Designing a nanobody against ribonuclease VapC

The surface that this nanobody covers on the bacterial ribonuclease VapC is mostly helical, with a few loop residues alongside. It mixes leucines and tryptophans with polar and charged side chains.

The target sequence: MSWLLDTCILSELARSQPNPHVLGWISGLPNEALFVSVLTLGEIRKEVEKLSQGTRKERLRLWLEHDLVHWFEGRILPVDQGVANQWGELLAMLGRTVPAIDSLLAATALHHGLQLVTRDEKDFAFPGLVVFNPWSFS

The starting nanobody: EVQLVESGGGLVQPGGSLTLSCAASGFLVIFREMAWYRQAPGKKRELVAGIYREGLTEYMDSVKGRFTISRDNAKNSVYLQMNSLRAEDTAVYYCAAAGVWDPDTIYWGQGTLVTVSS

This is the structural model for those sequences.
Amino acid sequence: MSWLLDTCILSELARSQPNPHVLGWISGLPNEALFVSVLTLGEIRKEVEKLSQGTRKERLRLWLEHDLVHWFEGRILPVDQGVANQWGELLAMLGRTVPAIDSLLAATALHHGLQLVTRDEKDFAFPGLVVFNPWSFS
Amino acid sequence: EVQLVESGGGLVQPGGSLTLSCAASGFLVIFREMAWYRQAPGKKRELVAGIYREGLTEYMDSVKGRFTISRDNAKNSVYLQMNSLRAEDTAVYYCAAAGVWDPDTIYWGQGTLVTVSS
């Protein structure tokens, strides 16, 4: 079983005192089961770039560019033609306007047969998508 | 629970070497800024070495060139290689961790004693 991690998971793990349910869940999994979207890396980059100039911002840039990217090497999923096709099918099925990033993450999970991991379950009510919230893990 | 367990301390002669290990549980070291501190009797706790990512390290001046901090993400561990030890390196050594995103809280290990004497 393999998992697509949303931005909120990575943000939680990088806090000084992460939620113990999230930690308990991820600590029981092999690294090979954990995937991220290129979109998630972009969202983390956005949050780093919003920080005030200084050594903390620069250290987080380097952490993102080196540590995080290398940790997920081979498991960073692009928005390629397969994902885009899945996304088009998903949007046509929904028949309503949805946030683009959320629906692209959903399409990524659907295309690769992954469960989406997020705190925000309600934002990911898409057909066929399996969503897991580790904040509720016990 | 967050736990840092130091090991590798002991008695060593001047000029000798020791490797300290810090095994972390309850978080992933890749999401932390990791450091070694030391405290000699009657002195303040001082930063010895810090590692912010592979290749981005800092050292107090007196240990530069003699000590090396390293991180092993797969083993969830941090190490301090101490070479050319001197009597003034005698102290309790502490592993410390703070989150890369929100470093408001520093977690401390219980410490491991290093004694450098003849």

Every structure here is predicted, and every binding outcome is computed from those structures rather than measured. Residues are numbered sequentially along each chain, without an antibody numbering scheme. Each candidate adds one mutation to the working design, the best so far, and is compared with it.

1. D102E lengthens an acidic side chain in the binder's CDR3 by one methylene. The starting design cannot be placed reliably on the target, so Asp102 has no assignable contacts. Predicted affinity increases, and D102E enters the working design. Glu102 rests against the target's loop residue Ser16 and hydrogen-bonds to its backbone, which suggests that the extra length brings the carboxylate within reach.

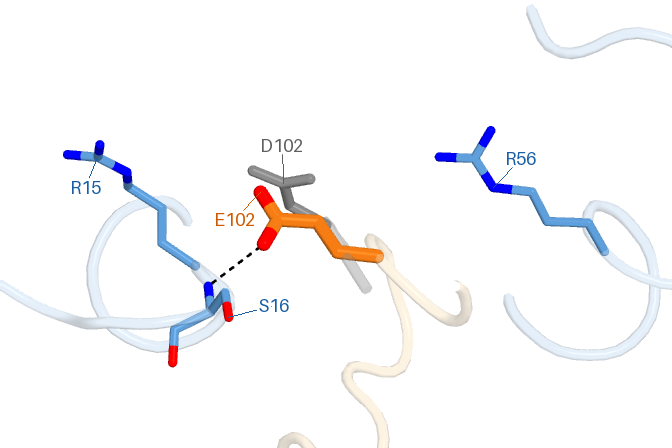
D102E beside target Arg15, Ser16 and Arg56, with the old side chain in gray, the new one in orange and target residues in blue. Dashes in these pictures mark polar contacts in a single prediction; some don't hold up in repeat predictions, and the text doesn't count them.

2. G55V puts a branched side chain on a CDR2 glycine that has no consistent contact with the target. Predicted binding is essentially unchanged, so glycine stays. The valine finds no steady partner either, which probably explains the lack of effect.

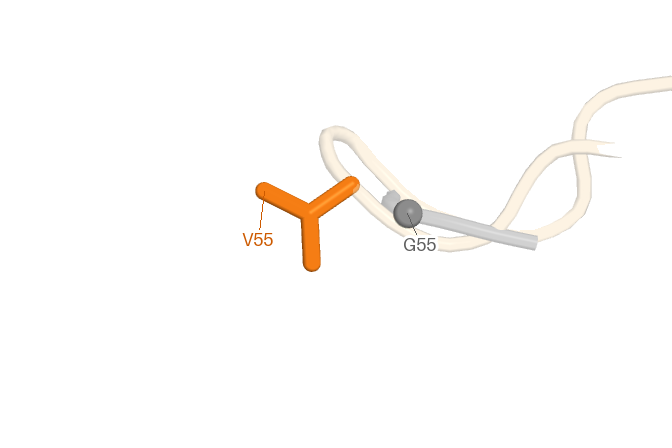
G55V, with no target residue near enough to be drawn.

3. W101Q places a polar amide in CDR3, where Trp101 lies against target Ala14, Glu47, Val48 and Leu60 and makes a backbone hydrogen bond to target Arg56. The candidate comes out far behind in the prediction and is dropped. It has no dependable binding orientation, probably because glutamine cannot cover this largely nonpolar patch as the broad indole ring does.

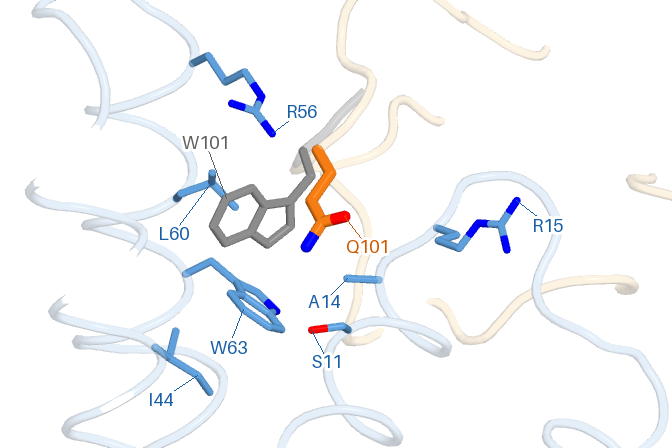
W101Q among target residues including Ala14, Arg56, Leu60 and Trp63.

4. W101E replaces the same tryptophan, and its contacts around target Val48 and Leu60, with an acid. Predicted affinity decreases sharply, and Trp101 is kept. Again the complex cannot be modelled with confidence. Beyond the loss of the ring, burying a carboxylate among nonpolar groups and near target Glu47 is likely to be costly.

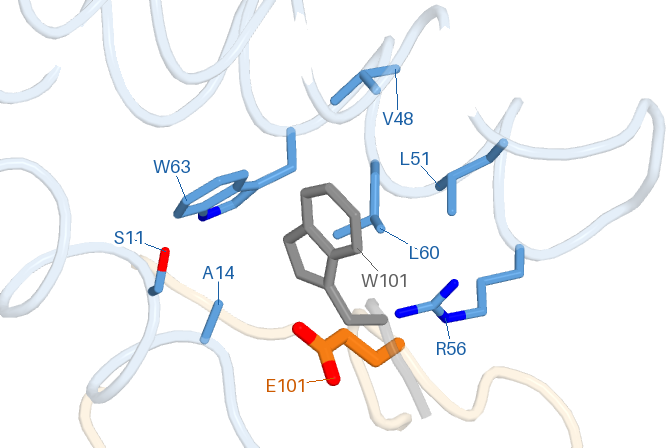
W101E with target residues including Ala14, Val48, Leu51 and Leu60.

5. E33S removes the charge from Glu33 in CDR1, which forms a salt bridge with Arg59 on a target helix. This candidate is predicted to bind more weakly and is set aside. Its placement becomes uncertain. Serine is short and neutral, so loss of the ion pair is the likely cause.

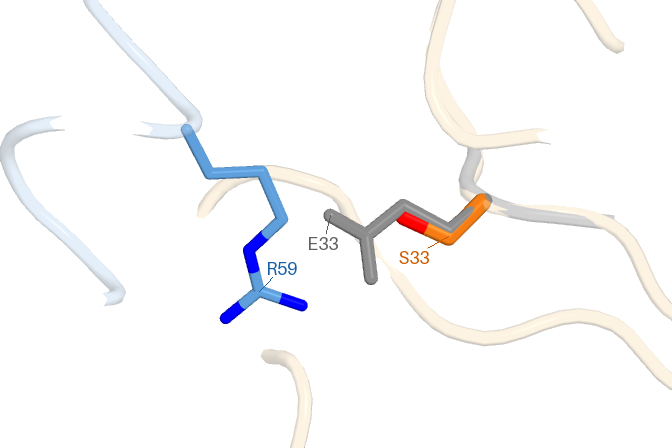
E33S next to target Arg59.

6. R32E reverses the charge of CDR1's Arg32, which donates hydrogen bonds to the backbone of target Leu13, Arg15 and Ser16. Predicted binding is reduced, and the arginine stays. No reliable docking emerges. Arginine suits the exposed carbonyl oxygens where a helix gives way to a loop, whereas glutamate cannot donate to them and may be repelled.

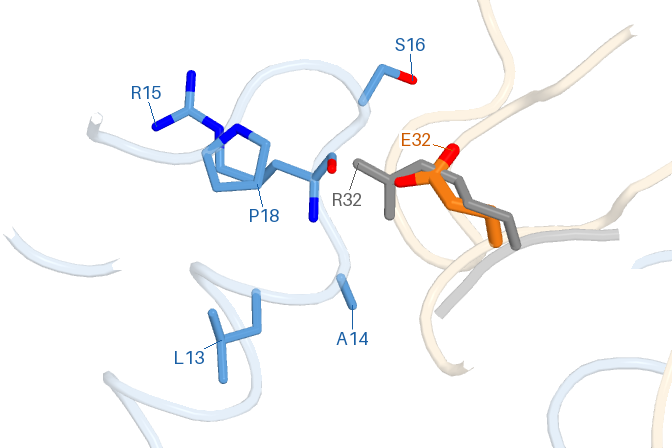
R32E beside target Leu13, Ala14, Arg15, Ser16 and Pro18.

7. F31S trades an aromatic ring in CDR1 for a small hydroxyl side chain. Phe31 nestles among target Leu10, Leu13, Ala14, Trp63 and Trp71. The modelled interface deteriorates severely, so the mutation is rejected. The nanobody no longer takes a well-defined position, presumably because serine leaves this hydrophobic pocket unfilled.

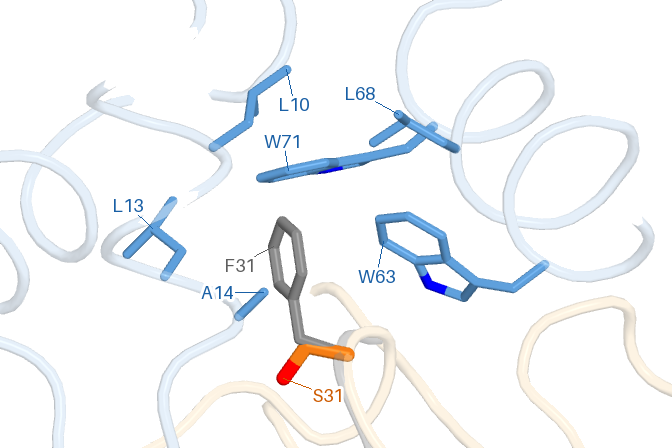
F31S laid onto the working design's pose, with target Leu10, Leu13, Ala14, Trp63, Leu68 and Trp71.

8. W101L offers a smaller, aliphatic side chain to the patch that the binder's Trp101 covers, target Ala14, Glu47, Val48 and Leu60. The candidate comes out behind in the prediction and is not kept. Its binding geometry is unresolved, though the setback is milder than with glutamine or glutamate. Nonpolar character seems to count for something without substituting for the indole's size and shape.

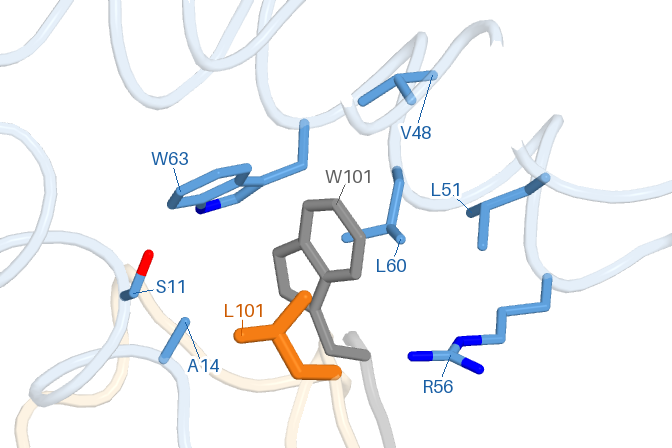
W101L with target residues including Ala14, Val48, Leu60 and Trp63.

9. W101A cuts that tryptophan, with its packing against the target's helices, back to a methyl group. Predicted affinity decreases, and the working design retains Trp101. This variant also lacks a trustworthy placement. Taken together, the substitutions suggest that removing the ring carries one cost and putting a polar group in its place adds another.

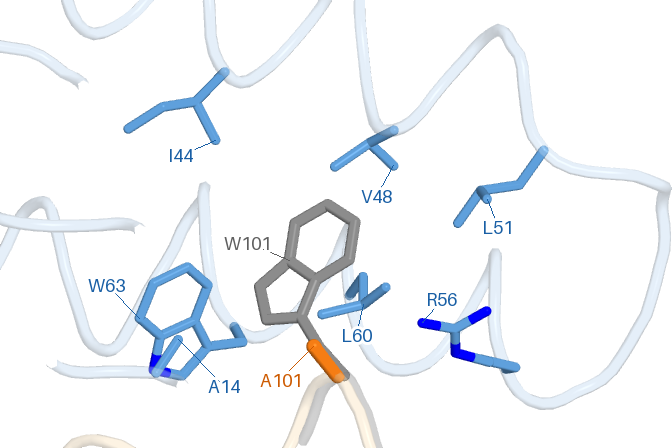
W101A with target residues including Ala14, Ile44, Val48 and Leu60.

10. R53S shortens Arg53 in CDR2, which leans on target Leu62 and His66. Predicted binding is greatly improved, and R53S joins D102E in the working design. Ser53 only grazes target Leu62, Trp63 and Asp67, so new contacts hardly account for the gain. The bulky arginine may have kept CDR2 from settling against the helix.

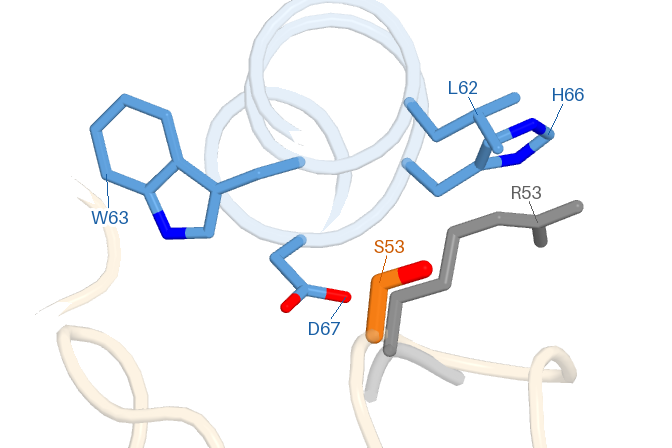
R53S beside target Leu62, Trp63, His66 and Asp67.

11. F31L puts a branched aliphatic residue where the binder's Phe31 meets target Leu10, Leu13, Ala14, Trp63 and Trp71. The candidate is predicted to bind far more weakly, and phenylalanine stays. Leu31 keeps these partners except Leu10, while the neighbouring binder residue Arg32 loses its hydrogen bond to the backbone of target Ser16. Hydrophobicity alone appears insufficient, and leucine's forked shape may fit poorly enough to shift the loop.

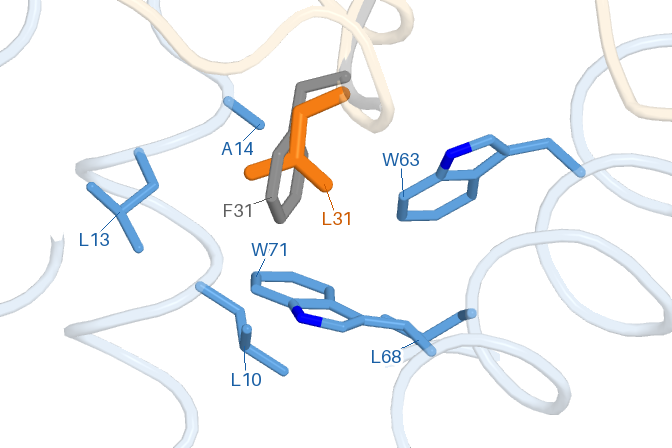
F31L among target Leu10, Leu13, Ala14, Trp63, Leu68 and Trp71.

12. E33K swaps the binder's Glu33, the salt-bridge partner of target Arg59, for a positive residue. Predicted affinity decreases steeply, and the mutation is discarded. Lys33 makes no lasting contact with the target. Elsewhere, binder Phe31 reaches target Leu68 and binder Glu54 is no longer close to the like charge of target Asp67, but neither change compensates. As with serine, the missing ion pair is the probable cause, perhaps compounded here by repulsion from Arg59.

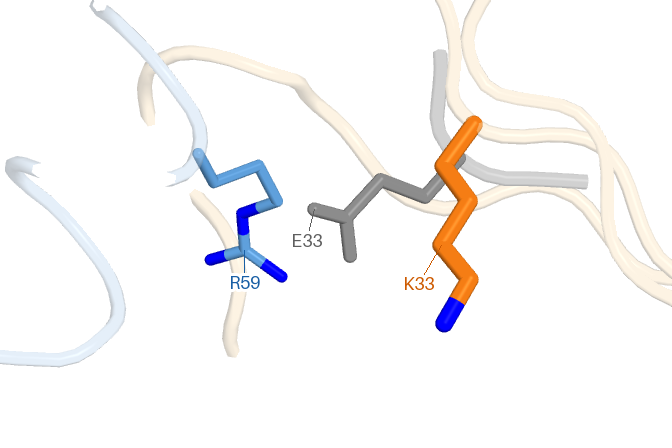
E33K next to target Arg59.

13. G55V is now made in a CDR2 that carries Ser53, where Gly55 still has no regular target contact. The modelled interface improves, and the working design takes on G55V. Val55 sits against target Leu62 and His66. The binder's Ser53 gains packing with Leu62 and a hydrogen bond to target Asp67, and its Phe31 gains contact with target Leu68. This mutation was neutral while the binder had Arg53, which touched the very residues valine now covers, so removing the arginine probably opened the space. The value of a mutation can depend on its neighbours.

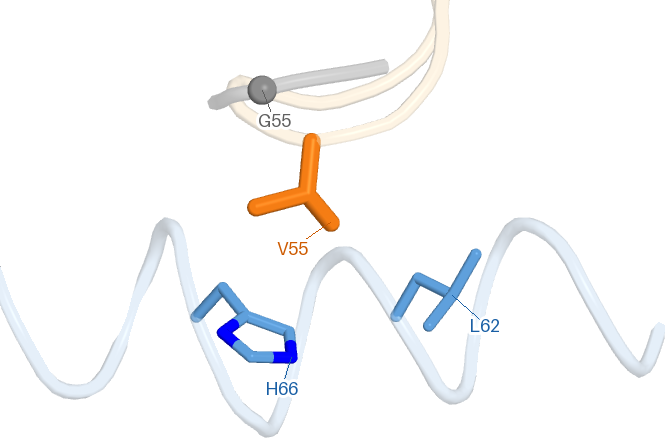
G55V beside target Leu62 and His66.

14. I30L moves the branch point of Ile30 in CDR1, which touches target Asp67 and Trp71 and makes a backbone hydrogen bond to target Trp63. The two designs come out about level in the prediction, so Ile30 remains. Leu30 reproduces these interactions, although binder Leu28 loses touch with Trp71. The position seems to accept either isomer.

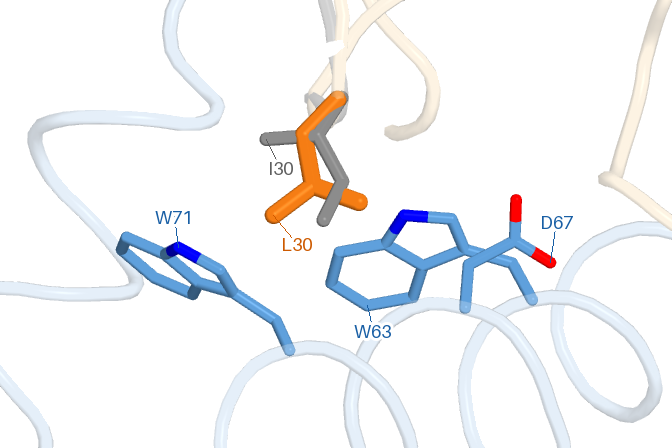
I30L with target Trp63, Asp67 and Trp71.

15. E54I makes an acidic CDR2 position nonpolar. Glu54 lies along target His66, Asp67 and His70, hydrogen-bonds to His70 and, through its backbone, to Asp67, whose negative charge is close to its own. Predicted affinity holds about steady, and Glu54 is retained. Ile54 preserves the packing and the backbone bond, shedding both the His70 bond and the like-charge pairing, changes that may offset each other. Binder Phe31, Ser53 and Tyr107 also lose packing with target Leu68, Leu62 and Gln17, respectively.

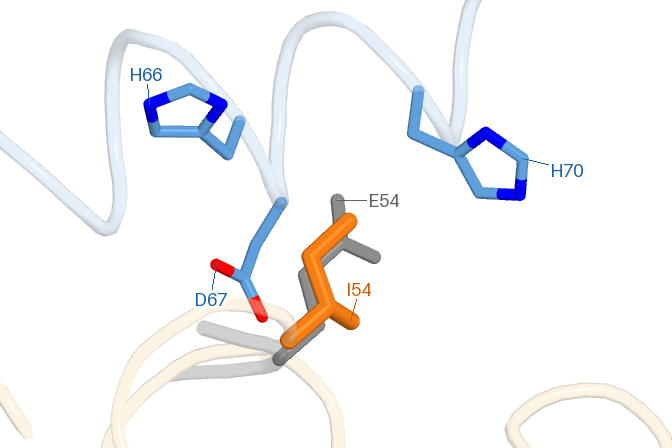
E54I alongside target His66, Asp67 and His70.

16. F31M brings a flexible, unbranched side chain to CDR1, where Phe31 now contacts target Leu10, Leu13, Ala14, Trp63, Leu68 and Trp71. Predicted binding is about the same, and the working design keeps phenylalanine. Met31 touches only Leu13, Ala14 and Trp63. Binder Ser53 also loses its hydrogen bond to target Asp67, and binder Val100 its contact with Trp63. The contacts do not explain why methionine is tolerated when leucine was not. Flexibility may help, but Val55 has also been added since the leucine candidate.

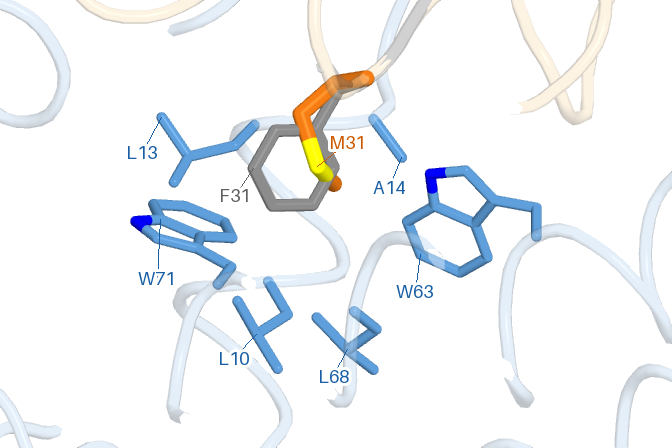
F31M among target Leu10, Leu13, Ala14, Trp63, Leu68 and Trp71.

17. P103Q exchanges the rigid Pro103 of CDR3, which rests on target Arg56, for a flexible polar residue. The prediction shows little difference, and proline stays. Gln103 has no persistent target partner, and binder Phe31, Ser53 and Thr105 lose packing with target Leu68, Leu62 and Ser16, respectively. These contacts, like the proline's own, appear to contribute little.

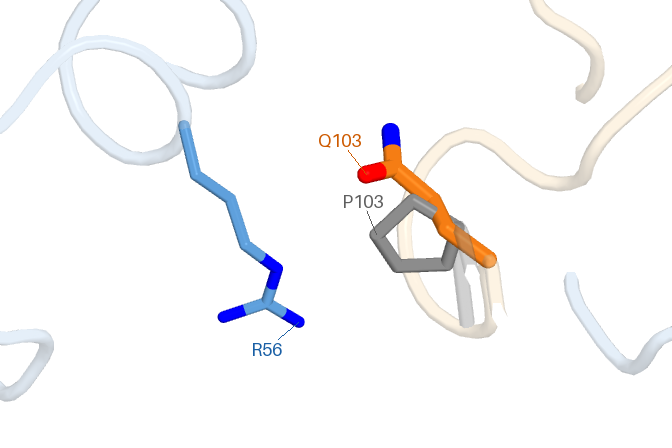
P103Q next to target Arg56.

The best design overall is candidate 13, which carries R53S, G55V and D102E. It is predicted to bind far more tightly than the start, and its interface is modelled with confidence.

Its sequence: EVQLVESGGGLVQPGGSLTLSCAASGFLVIFREMAWYRQAPGKKRELVAGIYSEVLTEYMDSVKGRFTISRDNAKNSVYLQMNSLRAEDTAVYYCAAAGVWEPDTIYWGQGTLVTVSS

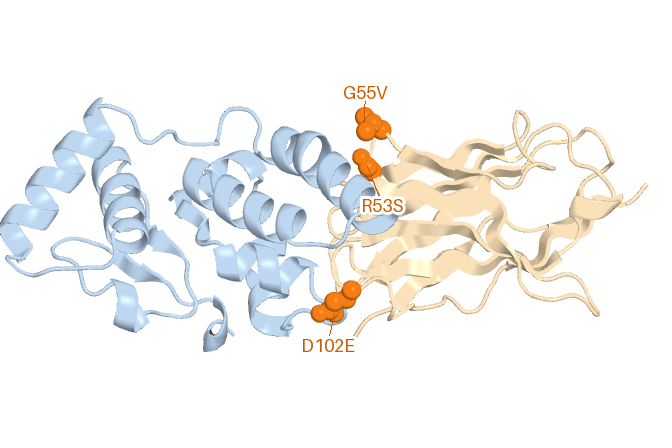
The whole final complex, with the target in pale blue, the binder in pale orange and the side chains that differ from the start as orange spheres.

Against this target, the predictions favor a binder with large hydrophobic anchors in CDR1 and CDR3. Position 101 wants tryptophan over target Ala14, Val48 and Leu60, since every replacement tried falls behind, the polar ones furthest. Position 31 is well served by phenylalanine among the target's leucines and tryptophans. Methionine is tolerated there in the final background, while serine and leucine are best avoided.

Around these anchors, the predictions favor matched polar groups on the binder: arginine at 32 for the backbone of target Leu13, Arg15 and Ser16, glutamate at 33 for target Arg59, and glutamate rather than aspartate at 102 for target Ser16. Reversing the charge at 32 or 33, or removing it at 33, reduces predicted binding.

In CDR2, the preferred arrangement is a small serine at 53, instead of a bulky arginine, together with a valine at 55 to cover target Leu62 and His66. Binder positions 30, 54 and 103 look more permissive, each accepting the one substitution tried with little change in predicted affinity.